Nanobody variants against the sulfurtransferase subunit TusC

The target is sulfurtransferase complex subunit TusC from Pseudoalteromonas.

Target sequence: MKNILVIQTYSPFDGVKCREALDTALIFAAIDQNVSILFKDDAVFCLHPEQNPALANLKDYFKTLKMLELYDIENIYACKQSLQSRGINISNLHLDCIIVDNAQIKKILLTQDHLVNM

Starting nanobody: EVQLVESGGRLVRTGGSLRLSCAASGSTSSIFIRGWFRQAPGKEREVVALINVESGTTWHADFVKGRFTISRDNAKNTVYLQMNSLKPEDTAVYYCAAGLYGERDFYWGQGTQVTVSS

The two are predicted to dock like this:
């Protein structure tokens, strides 16, 4: 069992791609790896709730949450500096994230066997 | 409920190229990720490349980076592995895999043998 961190740093052009790190993490969890996820830089916009909930893909959201529960993926990190510099209020985040600063991110990186950059 | 069929494995010379194919049939609408794995005799199965079927985002293991490329044709429900600059250590049975929403286990193909001669 390896420690794998999936890192997303870019926001895709469409909202569907905001789940890429989550979907990739699910594959590694399914092959019995210890998986964590980090949203950093522009990817933190993927954690911002939709201002028009009628346009949100609620079906795909619930599917992702159920799969995260199935694989016991608990370590979903969000970069504090990235959220602050983009004016994102942590009380409005779409996922239950662990907010981490740069020092905490460095420690997380040092504990990983593999980094998967998205 | 999902069936996967690999093809294209054969004997090739060192430095040669080969393309593997994996066609999916059955309940393919639930597939969220596909990939290629390989297993050499006496070794553990290892992940080679992954593709998110919705976004098209890919990941490749470090030992194949720059040499192998995963791709897809969604109209044919087929994924490919383009293998360039082949080395004898690439000799293995190559399996394609599919991960489905709501299911923990992967669906696997039967495997296709790739042999790289000196």
């Amino acid at each position: 069992m390896k420690n794998i961190l999936v890192i997303q740093t870019y926001s895709p052009f469409d909202g569907v791609k905001c789940r890429e790190a989550l979907d990739t993490a699910l594959i590694f969890a399914a092959i019995d790896q210890n998986v964590s996820i980090l949203f950093k830089d522009d990817a933190v916009f993927c954690l911002h709730p939709e201002q028009n909930p009628a346009l949100a893909n609620l079906k795909d959201y619930f599917k992702t949450l159920k799969m995260l529960e199935l694989y016991d993926i608990e370590n979903i990190y969000a970069c504090k500096q990235s959220l602050q510099s983009r004016g994102i209020n942590i009380s409005n985040l779409h996922l239950d994230c662990i907010i981490v600063d740069n020092a905490q991110i460095k420690k997380i990186l040092l504990t990983q066997d593999h980094l998967v950059n998205m | 409920e999902v069936q996967l069929v690999e093809s294209g494995g054969r004997l090739v010379r060192t430095g040669g190229s080969l393309r593997l194919s994996c066609a999916a049939s059955g309940s393919t609408s639930s597939i969220f990720i596909r990939g290629w794995f390989r297993q050499a005799p006496g070794k553990e199965r290892e992940v080679v490349a992954l593709i998110n079927v919705e976004s098209g985002t890919t990941w490749h293991a470090d030992f194949v980076k720059g040499r192998f490329t995963i791709s897809r044709d969604n109209a044919k429900n087929t994924v490919y592995l383009q293998m360039n600059s082949l080395k004898p250590e690439d000799t293995a049975v190559y399996y394609c895999a599919a991960g489905l929403y709501g299911e923990r286990d992967f669906y696997w193909g039967q495997g296709t043998q790739v042999t790289v001669s000196s």

All structures and binding outcomes here come from prediction rather than measurement.

Design 1 changes nanobody Gly102 to Ile, Glu103 to Lys and Arg104 to Trp in CDR3 (numbering is sequential along each chain). Computed binding goes down. Neither this design nor the start docks reliably, so contacts cannot explain the drop. The start remains the parent sequence, the best so far and the basis for further mutations.

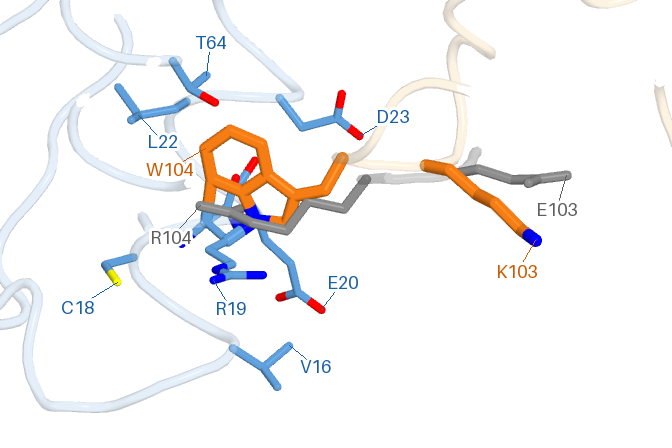
Arg104 to Trp and Glu103 to Lys near target Arg19, Glu20 and Asp23, with the old binder overlaid on the new pose (old side chains gray, new orange, target blue). Each close-up shows one of several predicted models, with close polar atoms joined by dashes; a bond that most other predictions lack is treated as absent in the text.

Design 2 changes Asn52 to Val and Thr58 to Ala in CDR2, and Arg104 to Lys in CDR3. Computed binding goes up sharply, and this becomes the parent sequence. The nanobody now settles on the target's helices. Val52 rests against target Asp23 and Ile27, Ala58 grazes that isoleucine, and Lys104 lies against target Leu70 and Tyr71. Valine plausibly suits a nonpolar neighbor better than asparagine does, but no mutation can be credited alone.

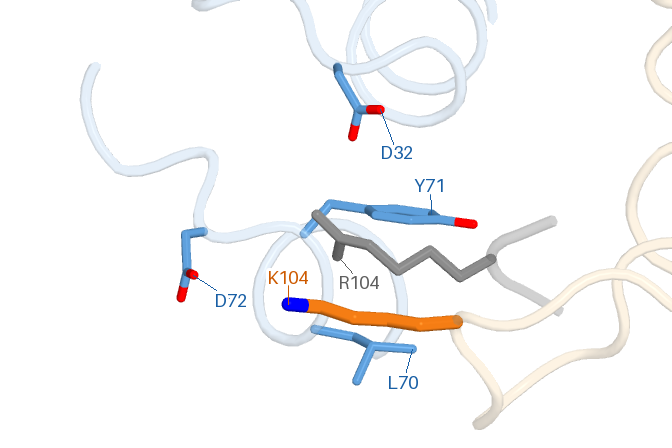
Arg104 to Lys, with target Leu70, Tyr71 and Asp72.

Design 3 changes Gly102 to Ile alone. Computed binding is about the same, and the mutation is not kept. Glycine brushes target Met67 and Leu70, isoleucine only the latter. Gains elsewhere, including a hydrogen bond from Thr57 to target Asp23, may offset the loss of Lys104 packing against target Leu70.

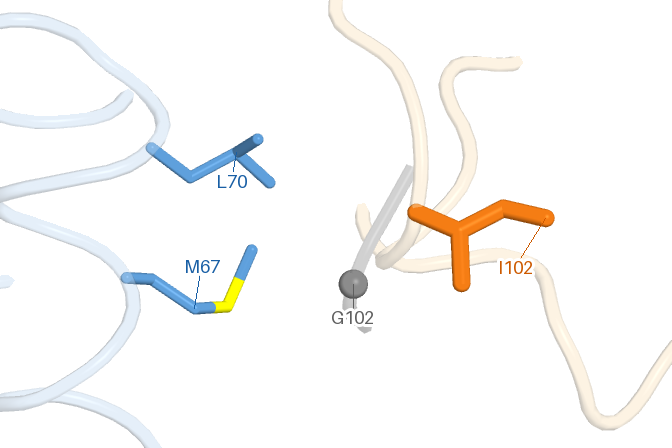
Gly102 to Ile, with target Met67 and Leu70.

Design 4 changes Leu50 to Arg in CDR2, and computed binding goes down steeply. Leucine sits against target Ile27, whereas the variant has no reliable placement. A long, charged side chain is probably costly to bury at this hydrophobic spot.

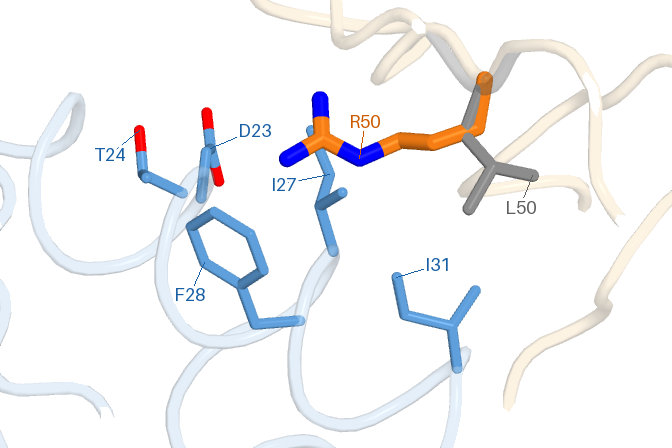
Leu50 to Arg, overlaid on the parent pose near target Ile27, Phe28 and Ile31.

Design 5 combines Glu54 to Val, Ser55 to Pro and Thr57 to Ile in CDR2. Computed binding goes down. Val54 removes a like-charge pairing with target Asp60 and skims target Val16 and Asp23. The nanobody shifts, with Pro55 and Ile57 meeting target Glu20 and Met118 instead of Asp23. Losing the Ser55 hydrogen bond, and the packing of Trp59 against target Ile27 and Ile31, may outweigh new backbone hydrogen bonds between CDR3 and target Tyr71.

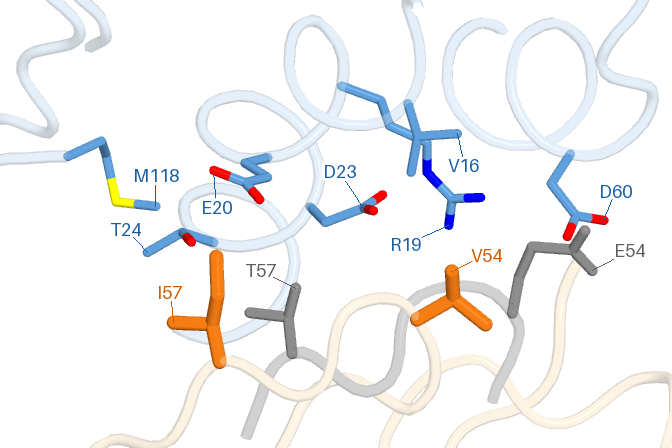
Thr57 to Ile and Glu54 to Val, with target Val16, Asp23, Asp60 and Met118.

Design 6 changes Phe32 to Met in CDR1, Glu54 to His in CDR2 and Tyr101 to Trp in CDR3. Computed binding holds level, so the parent sequence stays. Met32 keeps target Leu26 and Met67 as neighbors and adds Tyr71. His54 exchanges the like-charge pairing for a hydrogen bond to target Asp23, and Trp101 additionally reaches target Thr64. The contacts do not explain why these additions bring no gain.

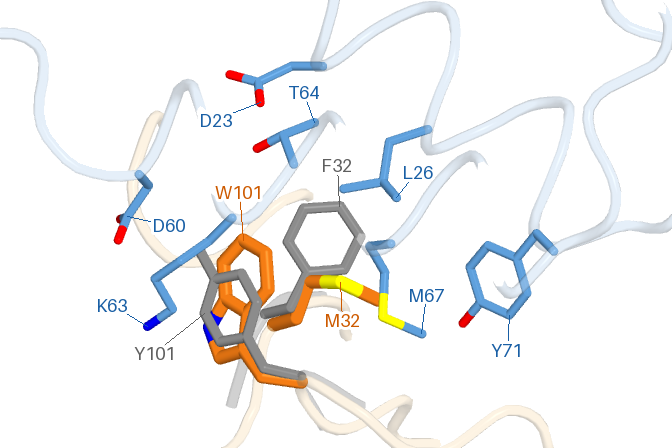
Tyr101 to Trp and Phe32 to Met, with target Leu26, Lys63, Met67 and Tyr71.

In design 7, Tyr101 to His is the only mutation. Computed binding goes far down. Tyrosine lies against target Lys63 and Met67, while the variant cannot be placed with confidence. That packing may matter in this parent sequence, although the cause of so large a drop is uncertain.

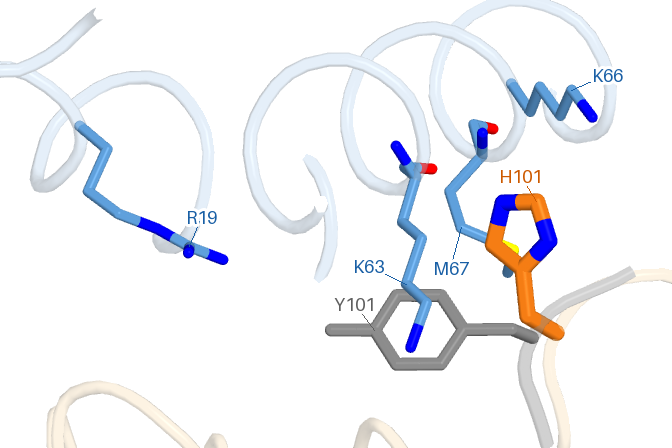
Tyr101 to His, overlaid on the parent pose near target Lys63 and Met67.

Design 8 carries Phe32 to Thr, Val52 to Lys and, in CDR3, Leu100 to Tyr. Computed binding drops sharply, and no dependable pose remains. In the parent sequence, Phe32 covers target Leu26 and Met67, Val52 meets target Asp23 and Ile27, and Leu100 grazes target Met67. Removing the aromatic ring or placing a charge beside the isoleucine could each disrupt nonpolar packing.

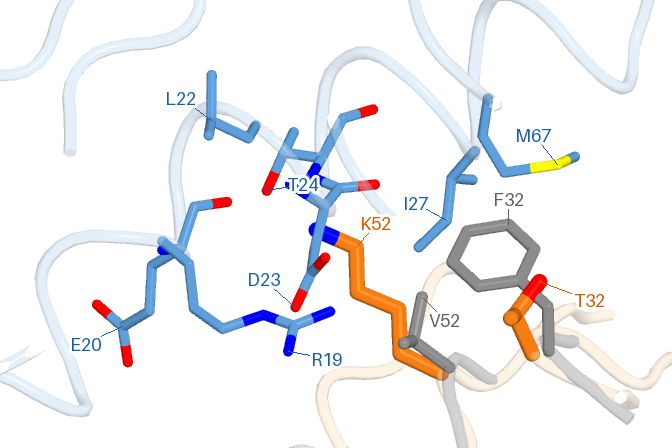
Val52 to Lys and Phe32 to Thr, overlaid on the parent pose near target Asp23, Ile27 and Met67.

Design 9 changes Leu50 to His, Val52 to Leu and, in CDR3, Phe106 to Tyr. Computed binding goes down by a wide margin, and docking is uncertain. Leu50 and Val52 both adjoin target Ile27 in the parent sequence, so added polarity or bulk may fit poorly there. An effect at position 106, where phenylalanine brushes target Ala30, cannot be excluded.

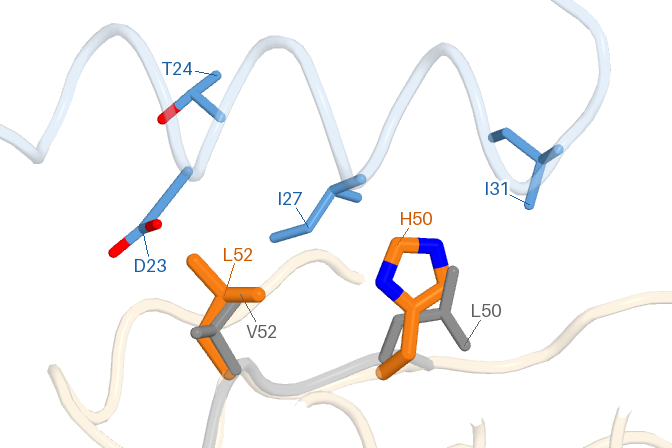
Val52 to Leu and Leu50 to His, overlaid on the parent pose near target Asp23 and Ile27.

Design 10 combines Ile33 to Met in CDR1 with Leu50 to Ile and Tyr101 to Trp. Computed binding goes up, giving a new parent sequence. Met33 retains target Ile27 and extends to Leu26 and Ala30, while Ile50 stays against the same isoleucine. Trp101 adds target Asp60 and Thr64 to Lys63 and Met67, and Lys104 gains a salt bridge to target Asp72. Broader packing probably helps, but Trp101 and the salt bridge also appear in design 6 without a net gain.

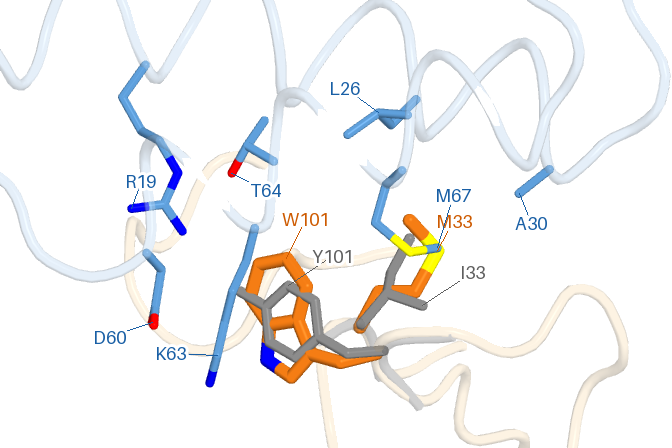
Tyr101 to Trp and Ile33 to Met, with target Leu26, Ala30, Lys63 and Met67.

Design 11 changes Ile50 to Phe, Trp101 to Asn and Gly102 to Ile. Computed binding hardly moves, and none is retained. Phe50 reaches target Ile31 as well as Ile27, whereas Asn101 keeps only target Met67 and Ile102 merely skims target Leu70. Gains may balance losses, and a large ring at position 101 appears dispensable in this combination.

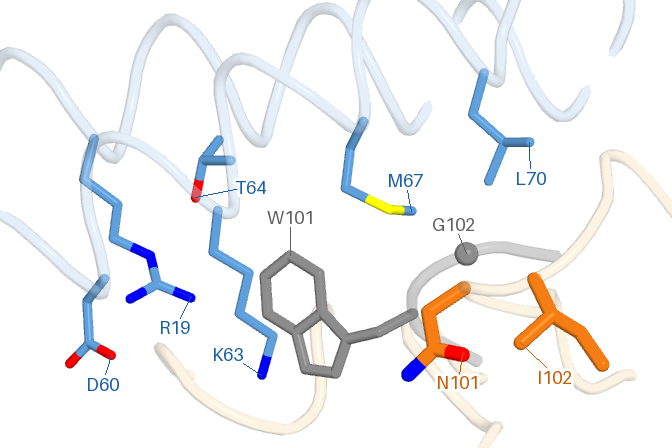
Trp101 to Asn and Gly102 to Ile, with target Lys63, Met67 and Leu70.

Design 12 changes Gly99 to Ile in CDR3. Computed binding goes up, and the mutation joins the parent sequence. Glycine has no consistent contact, while isoleucine lightly meets target Ala30 and Tyr71. Met33 loses target Ala30, and the Lys104 salt bridge disappears. These contacts hardly explain the gain, though isoleucine may fill space or stiffen the loop.

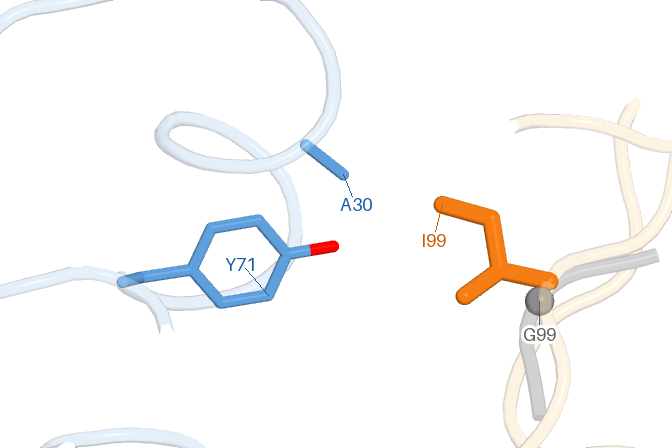
Gly99 to Ile, with target Ala30 and Tyr71.

Design 13 carries Ser55 to Asp, Thr57 to Asn and Phe106 to Ile. Computed binding falls steeply. The Ser55 and Thr57 hydrogen bonds to target Asp23 are lost: Asp55 puts a like charge beside it, and Asn57 bonds to target Thr24 instead. Repulsion is a likely contributor, though Ile106 also has less contact with target Ala30 than phenylalanine does.

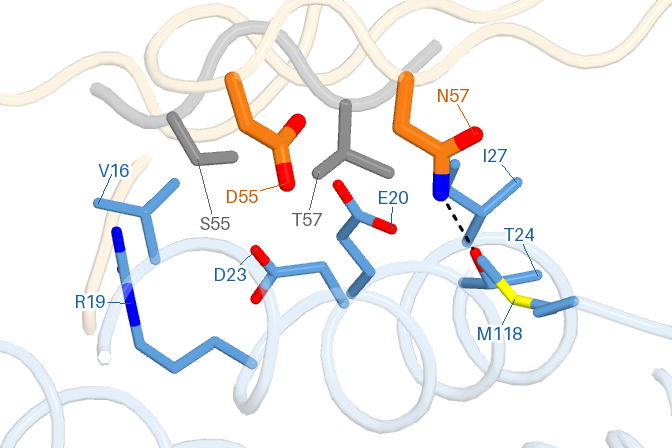
Thr57 to Asn and Ser55 to Asp, with target Arg19, Asp23 and Thr24.

Design 14 combines Trp59 to Tyr in CDR2 with Glu103 to Trp and Phe106 to Met. Computed binding goes down greatly. Tyr59 preserves packing against target Ile27, Phe28 and Ile31. Trp103 keeps a glancing contact with target Tyr71 but loses those with Met67 and Leu70, Met106 loosens from target Ala30, and Lys104 leaves target Leu70. These modest changes identify no clear cause.

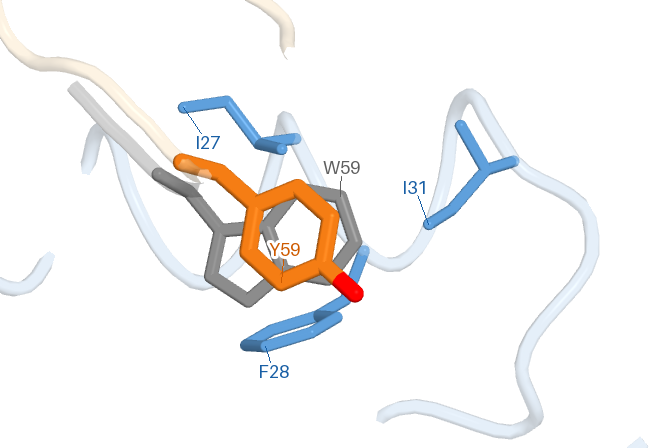
Trp59 to Tyr, with target Ile27, Phe28 and Ile31.

With Phe106 to Met alone, design 15 leaves computed binding essentially unchanged and is not carried forward. Lighter contact with target Ala30 seems tolerable, which points to position 59, position 103 or the combination as the problem in design 14.

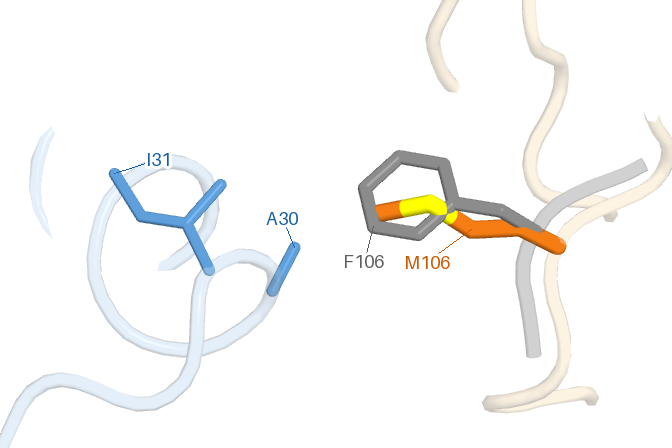
Phe106 to Met, with target Ala30 and Ile31.

Design 16 changes Glu54 to Asp. Computed binding stays about level, and the parent sequence stands. Both acids form a salt bridge with target Arg19 and lie near the like charge of target Asp60. The shorter one no longer packs against that aspartate, apparently at little cost.

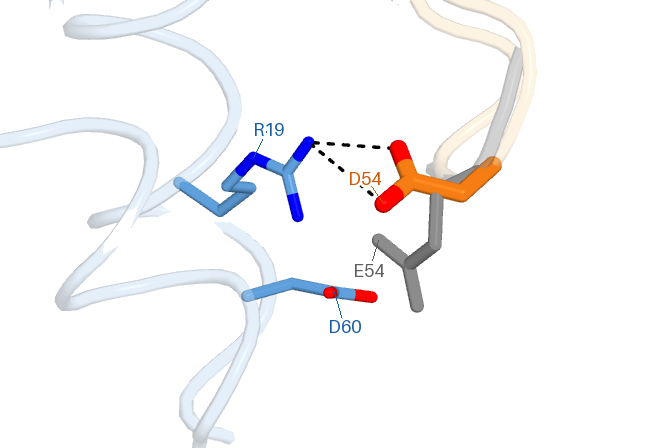
Glu54 to Asp, with target Arg19 and Asp60.

Design 17 changes Ser55 to Thr, Leu100 to Asn and Lys104 to Gly. Computed binding goes down sharply. Thr55 preserves the contacts with target Arg19 and Asp23. Asn100 loses a light touch on target Met67, and Gly104 gives up packing against target Leu70 and Tyr71, only brushing the latter. The CDR3 losses are therefore the likelier cause.

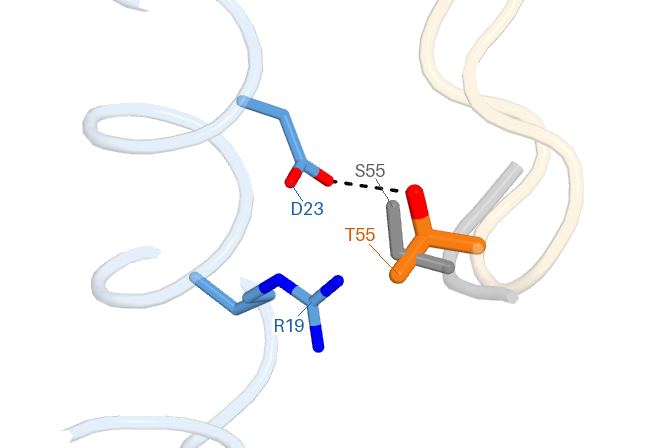
Ser55 to Thr, with target Arg19 and Asp23.

Design 12 is the best overall, with a confidently predicted interface and computed binding far above the start. It carries Ile33 to Met, Leu50 to Ile, Asn52 to Val, Thr58 to Ala, Gly99 to Ile, Tyr101 to Trp and Arg104 to Lys.

Final sequence: EVQLVESGGRLVRTGGSLRLSCAASGSTSSIFMRGWFRQAPGKEREVVAIIVVESGTAWHADFVKGRFTISRDNAKNTVYLQMNSLKPEDTAVYYCAAILWGEKDFYWGQGTQVTVSS

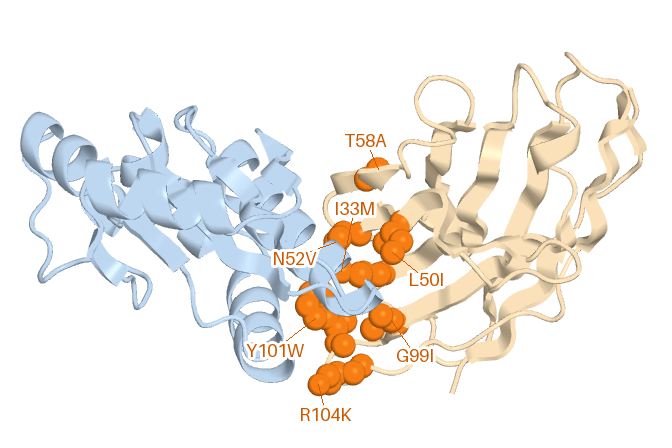
The whole final complex, with the target pale blue, the nanobody pale orange and side chains that differ from the start as orange spheres.

The predictions favor hydrophobic coverage of target Leu26, Ile27, Phe28, Ala30 and Ile31, supplied by nanobody Phe32, Met33, framework Val47, Ile50, Val52, Trp59 and Phe106. At the polar edge, they favor small hydroxyl side chains at nanobody positions 55 and 57 for hydrogen bonding to target Asp23, and accept either acid at 54 opposite target Arg19. In CDR3, they favor isoleucine over glycine at 99 and a long side chain such as Lys104 along target Leu70 and Tyr71. Trp101 suits target Lys63 and Met67, although the needs of that position seem to depend on context.

Single mutations argue against arginine at nanobody position 50 and histidine at 101. Combined mutations warn, less decisively, against a larger or charged residue at 52, an acid at 55, and stripping the nonpolar contacts from 100 and 104. Extra contacts alone do not guarantee that computed binding goes up.